The binder covers one face of a β-sheet in dTDP-4-dehydrorhamnose 3,5-epimerase from Brucella. This surface offers a hydrophobic patch of phenylalanine, leucine and valine side chains, flanked by two strands whose backbones can pair with a partner. The binder is a 70-residue minibinder.

Target sequence: MGAMTSDISVFDLRRIPLQGGDVLKGMVGSDSLSPEFGELYFSFIDCGYVKGWKRHNRMSSNLIVPVGTVKFVFIGENSDDRLEIISGEGAHRRISVPPGFWMAFSGLAKGPNLVVNIADIPHDDNEEDRKSLAAFEF

Starting binder sequence: DDDDDDTIRVSADDDPEDVVDAVMNLLANGGKNPDIIMSKSKKNGKKALKALKAVMASFGIKLEIEISDD

This is the structural model for those sequences.
Amino acid sequence: MGAMTSDISVFDLRRIPLQGGDVLKGMVGSDSLSPEFGELYFSFIDCGYVKGWKRHNRMSSNLIVPVGTVKFVFIGENSDDRLEIISGEGAHRRISVPPGFWMAFSGLAKGPNLVVNIADIPHDDNEEDRKSLAAFEF
Amino acid sequence: DDDDDDTIRVSADDDPEDVVDAVMNLLANGGKNPDIIMSKSKKNGKKALKALKAVMASFGIKLEIEISDD
């Protein structure tokens, strides 16, 4: 019932060097995207800028960082239950986030940082909560 | 494209090139930390993915997202 960060799954992604542009294996094979997905969202975030805190109470998210590097912080129902994940160039990860977690994230690369979110339901303000950045330590 | 949060909404029905142009124009005009939301209609999931892939290609990345057959 309560959100515990042990319920967040992290999958290492393969990046394959190719002439004309590397391939990032985002959601492939057994991890293929359900045709019922609801939303694609992408966010550009400068080095040192922090976005959050946001909690989705119904949406499940798949977060990928194809450009740059981003630090994510997730906080469960217990505010001491926190998980920090870095994803991006050098160690690409897909982060599977069930509903119920406070999330904030920050760009770490000096060049562009880009977060892609592929979510199971469309945007709905009624399922989403926000708190100021001061609510939790990033 | 409002006051505080540089959010643009693009249609999943838009041509991928128009989505790329909108993103690049926002970044070129000094948009700070923009969010781009593509809400899917029931029929247009493949087109939304094509637009996402086109945006990624402009950064030199081929992002592979496969849709399951279910």

In the starting design, binder strand 2 pairs with target L40, F42 and F44, while strand 3 and the following loop run along target D22 to M27 and on to L33. Binder helices 1 and 2 cover the patch between them. All structures and changes in binding here come from computation, with no laboratory measurement. Each trial is compared with the reference, the best design so far. Residues belong to the binder unless identified as the target's.

## Trial 1: N33W/K62W

With N33W/K62W, predicted affinity falls sharply. In the reference, loop residue N33 hydrogen-bonds to the backbone of target D46, and K62 in strand 3 pairs with target D22 and L24. The variant cannot be placed reliably, so crowding by either tryptophan is only a possible explanation.

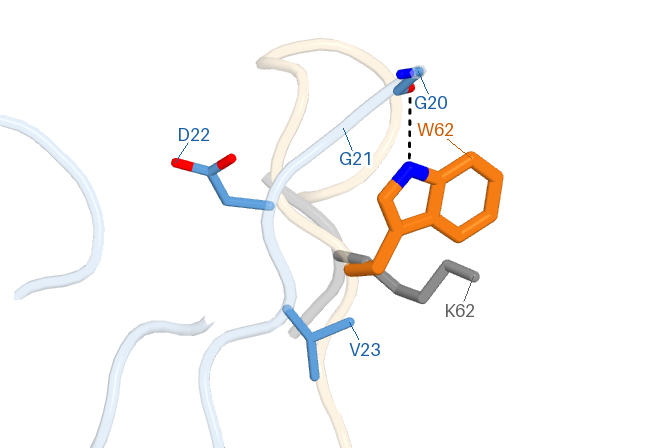
K62W beside target G20 to V23, with the old side chain gray, the new one orange and target residues blue. The close-ups each come from a single predicted structure, whose polar contacts are dashed; only those that persist from model to model count as bonds in the text.

## Trial 2: D1N/S39T

Computed binding goes down with D1N/S39T. Position 1 has no stable contact either way, and position 39 in strand 2 only grazes target G38, E39 and H123. Nearby, K40 loses its hydrogen bond to target P35, and L49 leaves target L40. The branched threonine may disturb the strand's end.

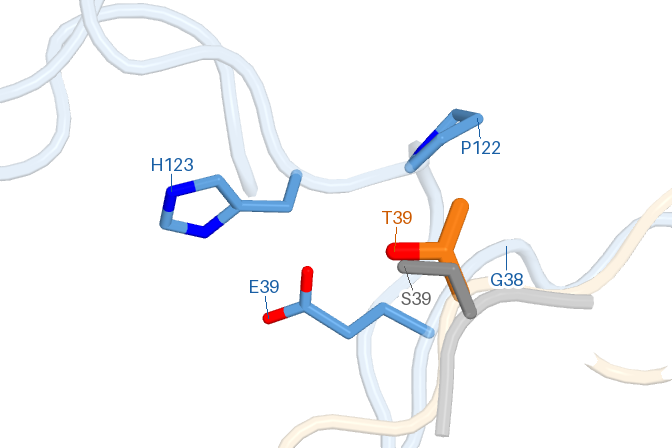
S39T with target G38, E39, P122 and H123.

## Trial 3: K40P/K62E

K40P/K62E raises predicted affinity and becomes the reference. Proline, in the loop after strand 2, gives up the lysine's hydrogen bonds but rests against target F37, G38 and E39. E62 keeps the strand pairing, and K42 gains a salt bridge to target E36. A stiffer loop may help, although neither substitution is tested alone.

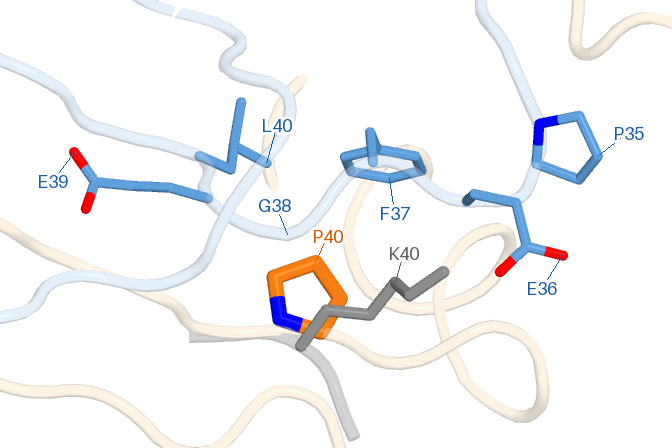
K40P against the target segment from P35 to L40.

## Trial 4: P34F/S39T/K53H

P34F/S39T/K53H leaves computed binding about level and is not kept. Like the proline, F34 pairs with and lies against target F44. T39 reaches target P122, while position 53 in helix 2 stays out of the interface. K32 gains backbone bonds to target I45 and D46 as N33 and D35 lose other contacts, so gains and losses may cancel.

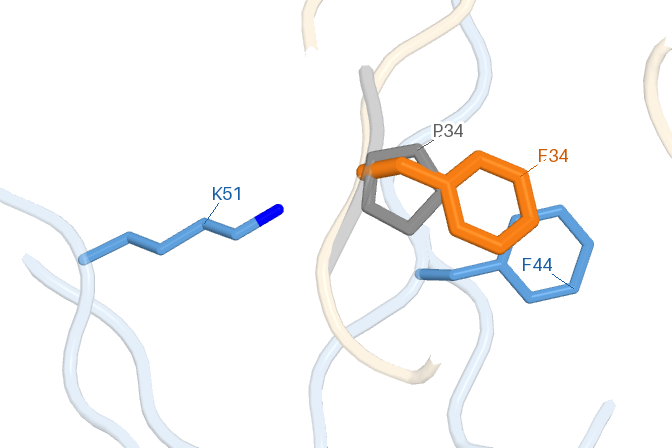
P34F beside target F44 and K51.

## Trial 5: N33D/I37N

Predicted affinity drops steeply on making N33D/I37N. N33 had touched target I45, D46, Y49 and K51, and I37 had lain against target E39, Y41 and H123. Neither replacement holds a steady contact, and the binder shifts, breaking its pairing with target F44. Aspartate lacks asparagine's side-chain hydrogen-bond donor, and asparagine suits a strand less than isoleucine does. Either could loosen this edge.

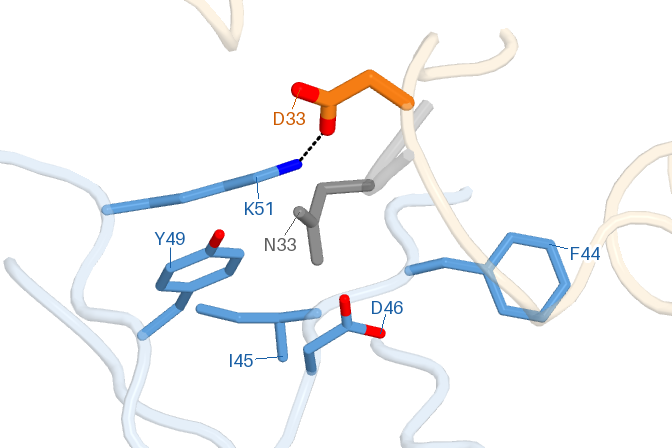
N33D among target F44, I45, D46, Y49 and K51.

## Trial 6: D5E/V23I

Computed binding goes up with D5E/V23I, and both substitutions carry forward. Position 5 remains without a lasting contact. In helix 1, I23 meets target F44 as valine did, with one more carbon, and I61 and I65 gain contacts with target L24 and G26 respectively. Fuller packing over the patch is a plausible cause, though V23I is not isolated.

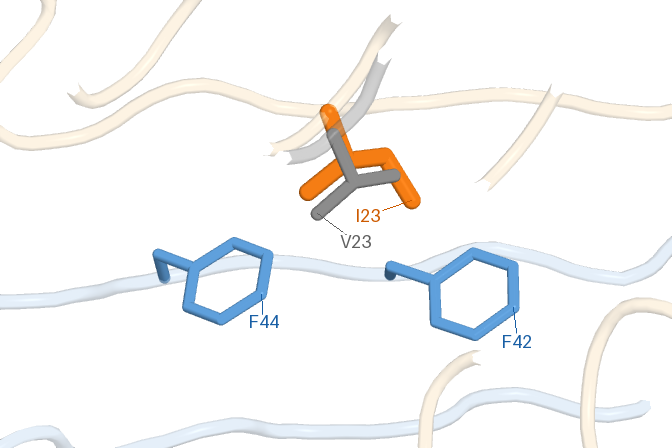
V23I next to target F42 and F44.

## Trial 7: E62R/L63E

E62R/L63E brings a large fall in predicted affinity. Position 62 loses its backbone pairing with target D22 and L24, and the binder moves. Where L63 covered target L24 and P66, the glutamate forms a salt bridge with target R15 but also approaches the like charge of target D22. A charge on this nonpolar face probably helps pull strand 3 out of place.

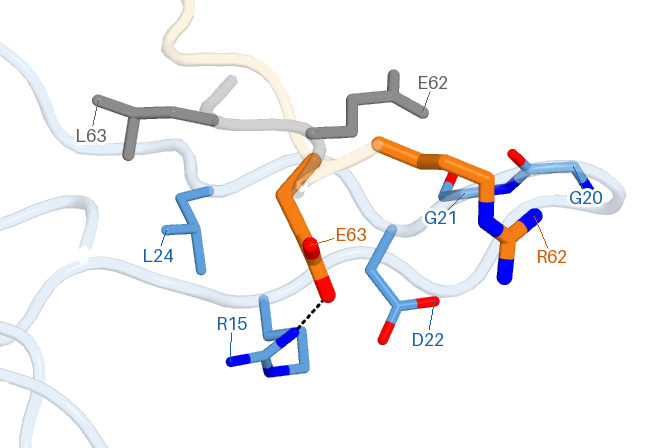
L63E and E62R near target R15, D22 and L24, with the earlier binder superimposed on the variant's pose.

## Trial 8: D1N/S68A

After D1N/S68A, computed binding is essentially unchanged, and the reference stays. N1 picks up a backbone hydrogen bond to target Y49. Near the other terminus, A68 loses the serine's side-chain bond to target L33, but keeps the backbone pairing and touches target S32. The hydroxyl appears dispensable.

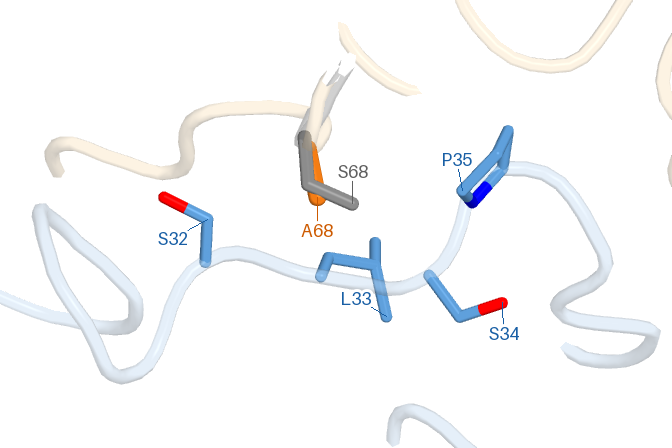
S68A alongside target S32, L33, S34 and P35.

## Trial 9: P40R/A48S/E66R

Computed binding goes far down with P40R/A48S/E66R. E66 had paired with target M27 and L33 and hydrogen-bonded to target G29 and S32, whereas arginine merely brushes that loop. R40 gains a salt bridge to target E36 and S48 in helix 2 meets target F37, yet the binder shifts and I23 leaves target F44. Losing the E66 network is a likely contributor.

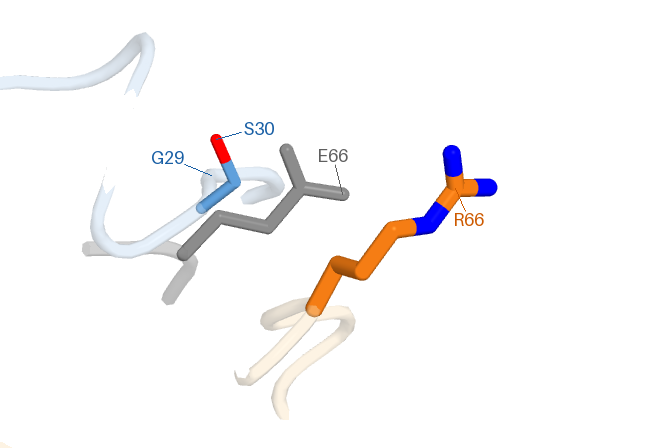
E66R near target G29 and S30, with the earlier binder superimposed on the variant's pose.

## Trial 10: I61E/E64H

I61E/E64H lowers predicted affinity greatly. In strand 3, position 61 trades nonpolar contact with target L24 and V67 for a salt bridge to target R15. H64 preserves the backbone pairing but loses the salt bridge to target K25. The cost could lie in that lost charge pair, in an acid at 61, or in both.

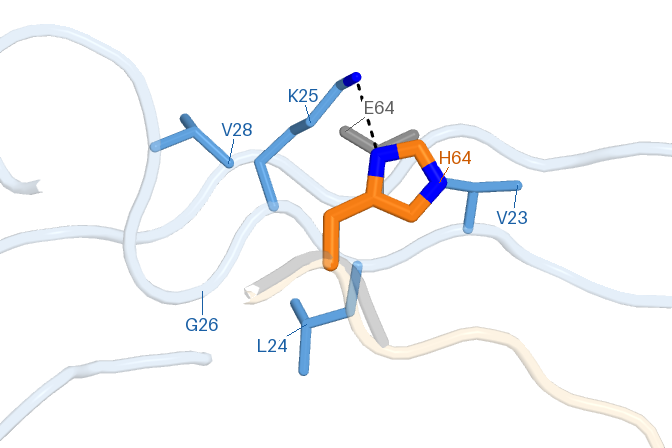
E64H with target V23, L24, K25, G26 and V28.

## Trial 11: D2Y/I61R

Predicted affinity holds steady with D2Y/I61R, which is not carried forward. Y2 reaches from the tail to target Y41, K51 and K54. R61 gives up the isoleucine's packing and sits near the like charge of target R15, but bonds to the backbone of target P66 and forms a salt bridge with target E89. Position 61 apparently need not be hydrophobic when other contacts compensate.

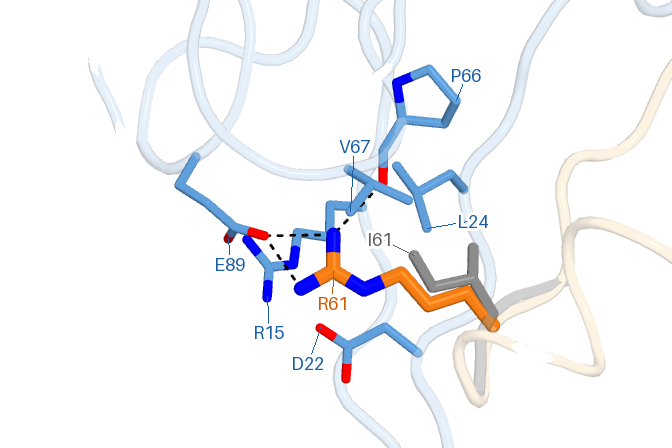
I61R among target R15, D22, L24, P66, V67 and E89.

## Trial 12: D1N/P34F/I37V

With D1N/P34F/I37V, predicted affinity rises, giving a new reference. F34 retains the pairing and packing with target F44, V37 keeps target E39 and Y41 while releasing target H123, and N1 hardly reaches the surface. I23 gains target F42, and K32 pairs with target I45 and D46, though N33 and D35 shed some contacts.

P34F brought no net gain in trial 4. S39T may have masked a benefit there, or the other substitutions may matter here; the contacts do not decide.

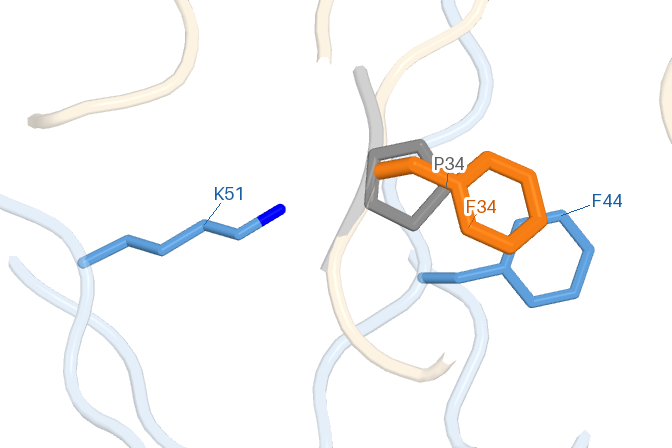
P34F with target F44 and K51.

## Trial 13: G45D/F59M/G60I

G45D/F59M/G60I sends computed binding sharply down. In the reference, helix 2 places G45 close to target F37 and F59 against target F44 and V67, and loop residue G60 pairs with target D22. The variant has no dependable placement. Removing an aromatic ring from the patch could be responsible, as could adding side chains where glycine allows a close approach or a turn.

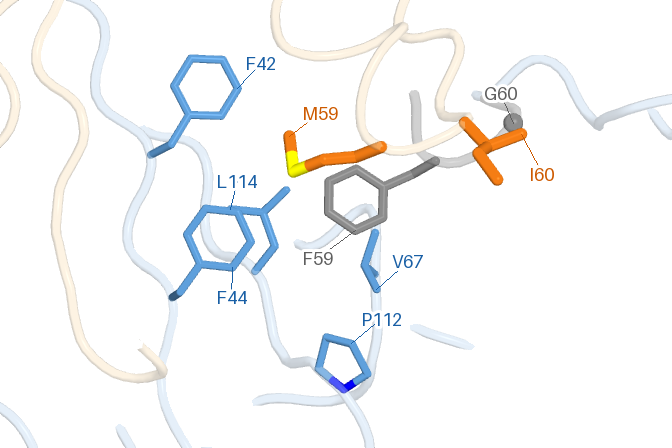
F59M and G60I with target F42, F44, V67, P112 and L114.

## Trial 14: R9Y/M38F

Predicted affinity falls a long way with R9Y/M38F. Position 9 in strand 1 loses only a glancing contact with target H123. F38 keeps its strand pairing and adds packing against target L40 and F42, but P40 loses target F37 and I61 loses target L24. The rigid ring may fit at its neighbours' expense, where methionine can adapt.

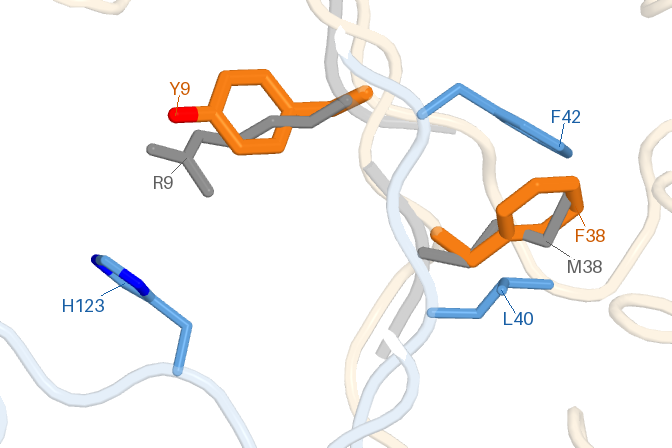
M38F and R9Y with target L40, F42 and H123.

## Trial 15: T7E/S68A

T7E/S68A makes no appreciable difference to computed binding and is left behind. Position 7 in strand 1 has no persistent contact as either residue. A68 again keeps its backbone bond to target L33, supporting the inference that the serine hydroxyl adds little.

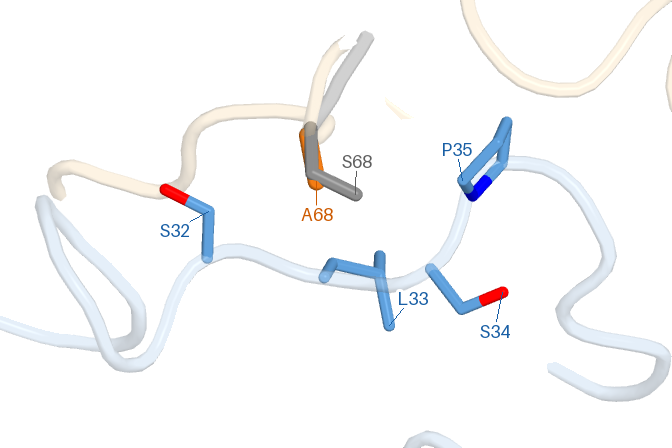
S68A beside the target loop from S32 to P35.

## Trial 16: K32L/I36E/L52I

A large drop in predicted affinity follows K32L/I36E/L52I. In the reference, K32 pairs with target I45 and D46, I36 sits on target F42, and L52 in helix 2 contacts target L40, F42 and V116. No reliable complex emerges for the variant. Burying a glutamate against the hydrophobic patch is the most obvious suspect, but the other substitutions may contribute.

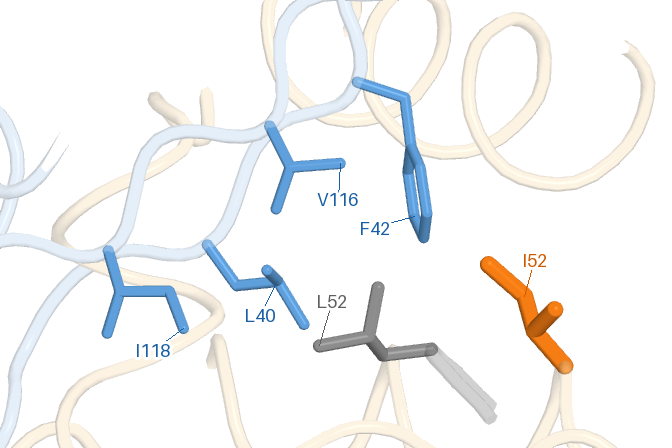
L52I near target L40, F42, V116 and I118, with the variant superimposed on the reference's pose.

## Trial 17: D3E/G45A

Computed binding stays much the same with D3E/G45A, so neither is kept. E3 skims target Y49. A45 adds contact with target F37 while P40 loses target G38. There seems to be room for a methyl group at 45, with little to gain from it.

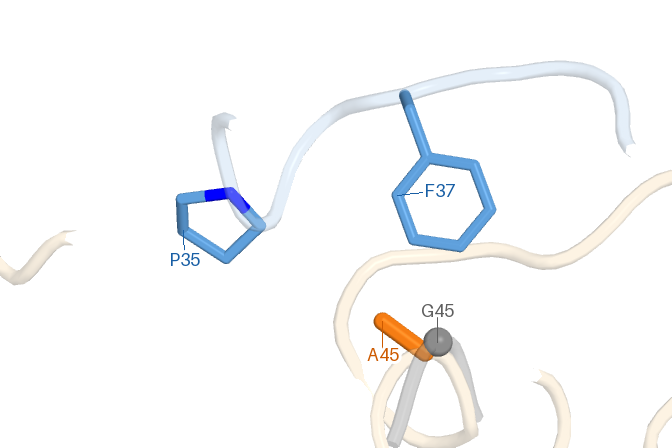
G45A next to target P35 and F37.

## Trial 18: D3E/I67L

D3E/I67L leaves predicted affinity about where it was, and the reference stands. E3 forms a salt bridge with target R130, and loop position 67 moves from target P35 to target L33 and F37. Both lie near the binder's ends, where flexibility may limit the value of new contacts.

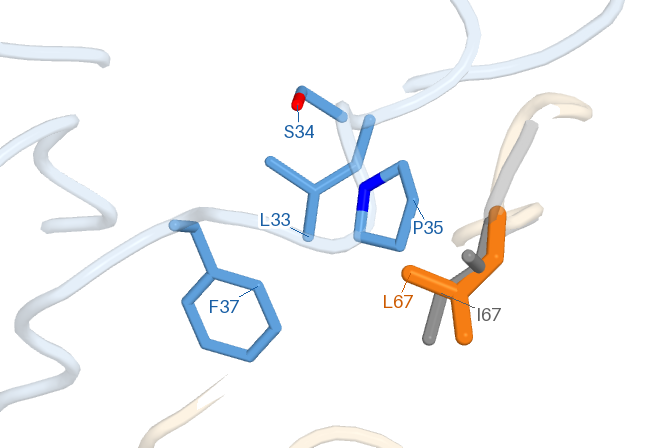
I67L with target L33, S34, P35 and F37.

## The resulting design

The best design is that of trial 12, whose predicted affinity is far above the start's. It carries D1N/D5E/V23I/P34F/I37V/K40P/K62E, and its interface is modelled with confidence.

Final binder sequence: NDDDEDTIRVSADDDPEDVVDAIMNLLANGGKNFDIVMSPSKKNGKKALKALKAVMASFGIELEIEISDD

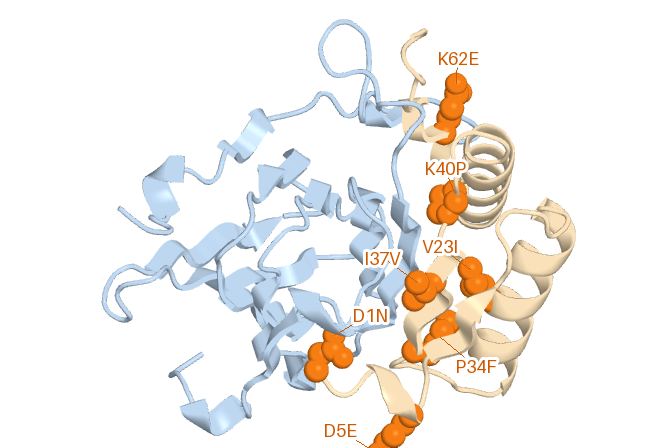
The whole final complex, with the target pale blue, the binder pale orange and side chains changed from the start as orange spheres.

## What this target wants from a binder

The predictions favor backbone pairing on both sides of the patch: binder positions 34, 36 and 38 with target F44, F42 and L40, and binder positions 60 to 68 with target residues from D22 to L33. Between these edges they favor closely fitted nonpolar side chains. I23, L27, F34, I36, L52, V55 and F59 cover the area around target F42 and F44, while L63 lies on target L24. V37, a flexible M38 and P40 complete strand 2 and its exit.

At the rim, the favored designs keep specific polar partners: N33 with the backbone of target D46, D35 with target K51, E64 with target K25, and E66 with target G29 and S32. The N-terminal tail and positions 67 and 68 appear tolerant.

Because substitutions come in groups, individual blame remains an inference. The predictions argue against acids at 36 and 63, aspartate or tryptophan at 33, extra bulk at 38 and 39, and replacing E64 or E66. They do not reward a new salt bridge or aromatic contact that comes at the cost of strand pairing or the surrounding packing.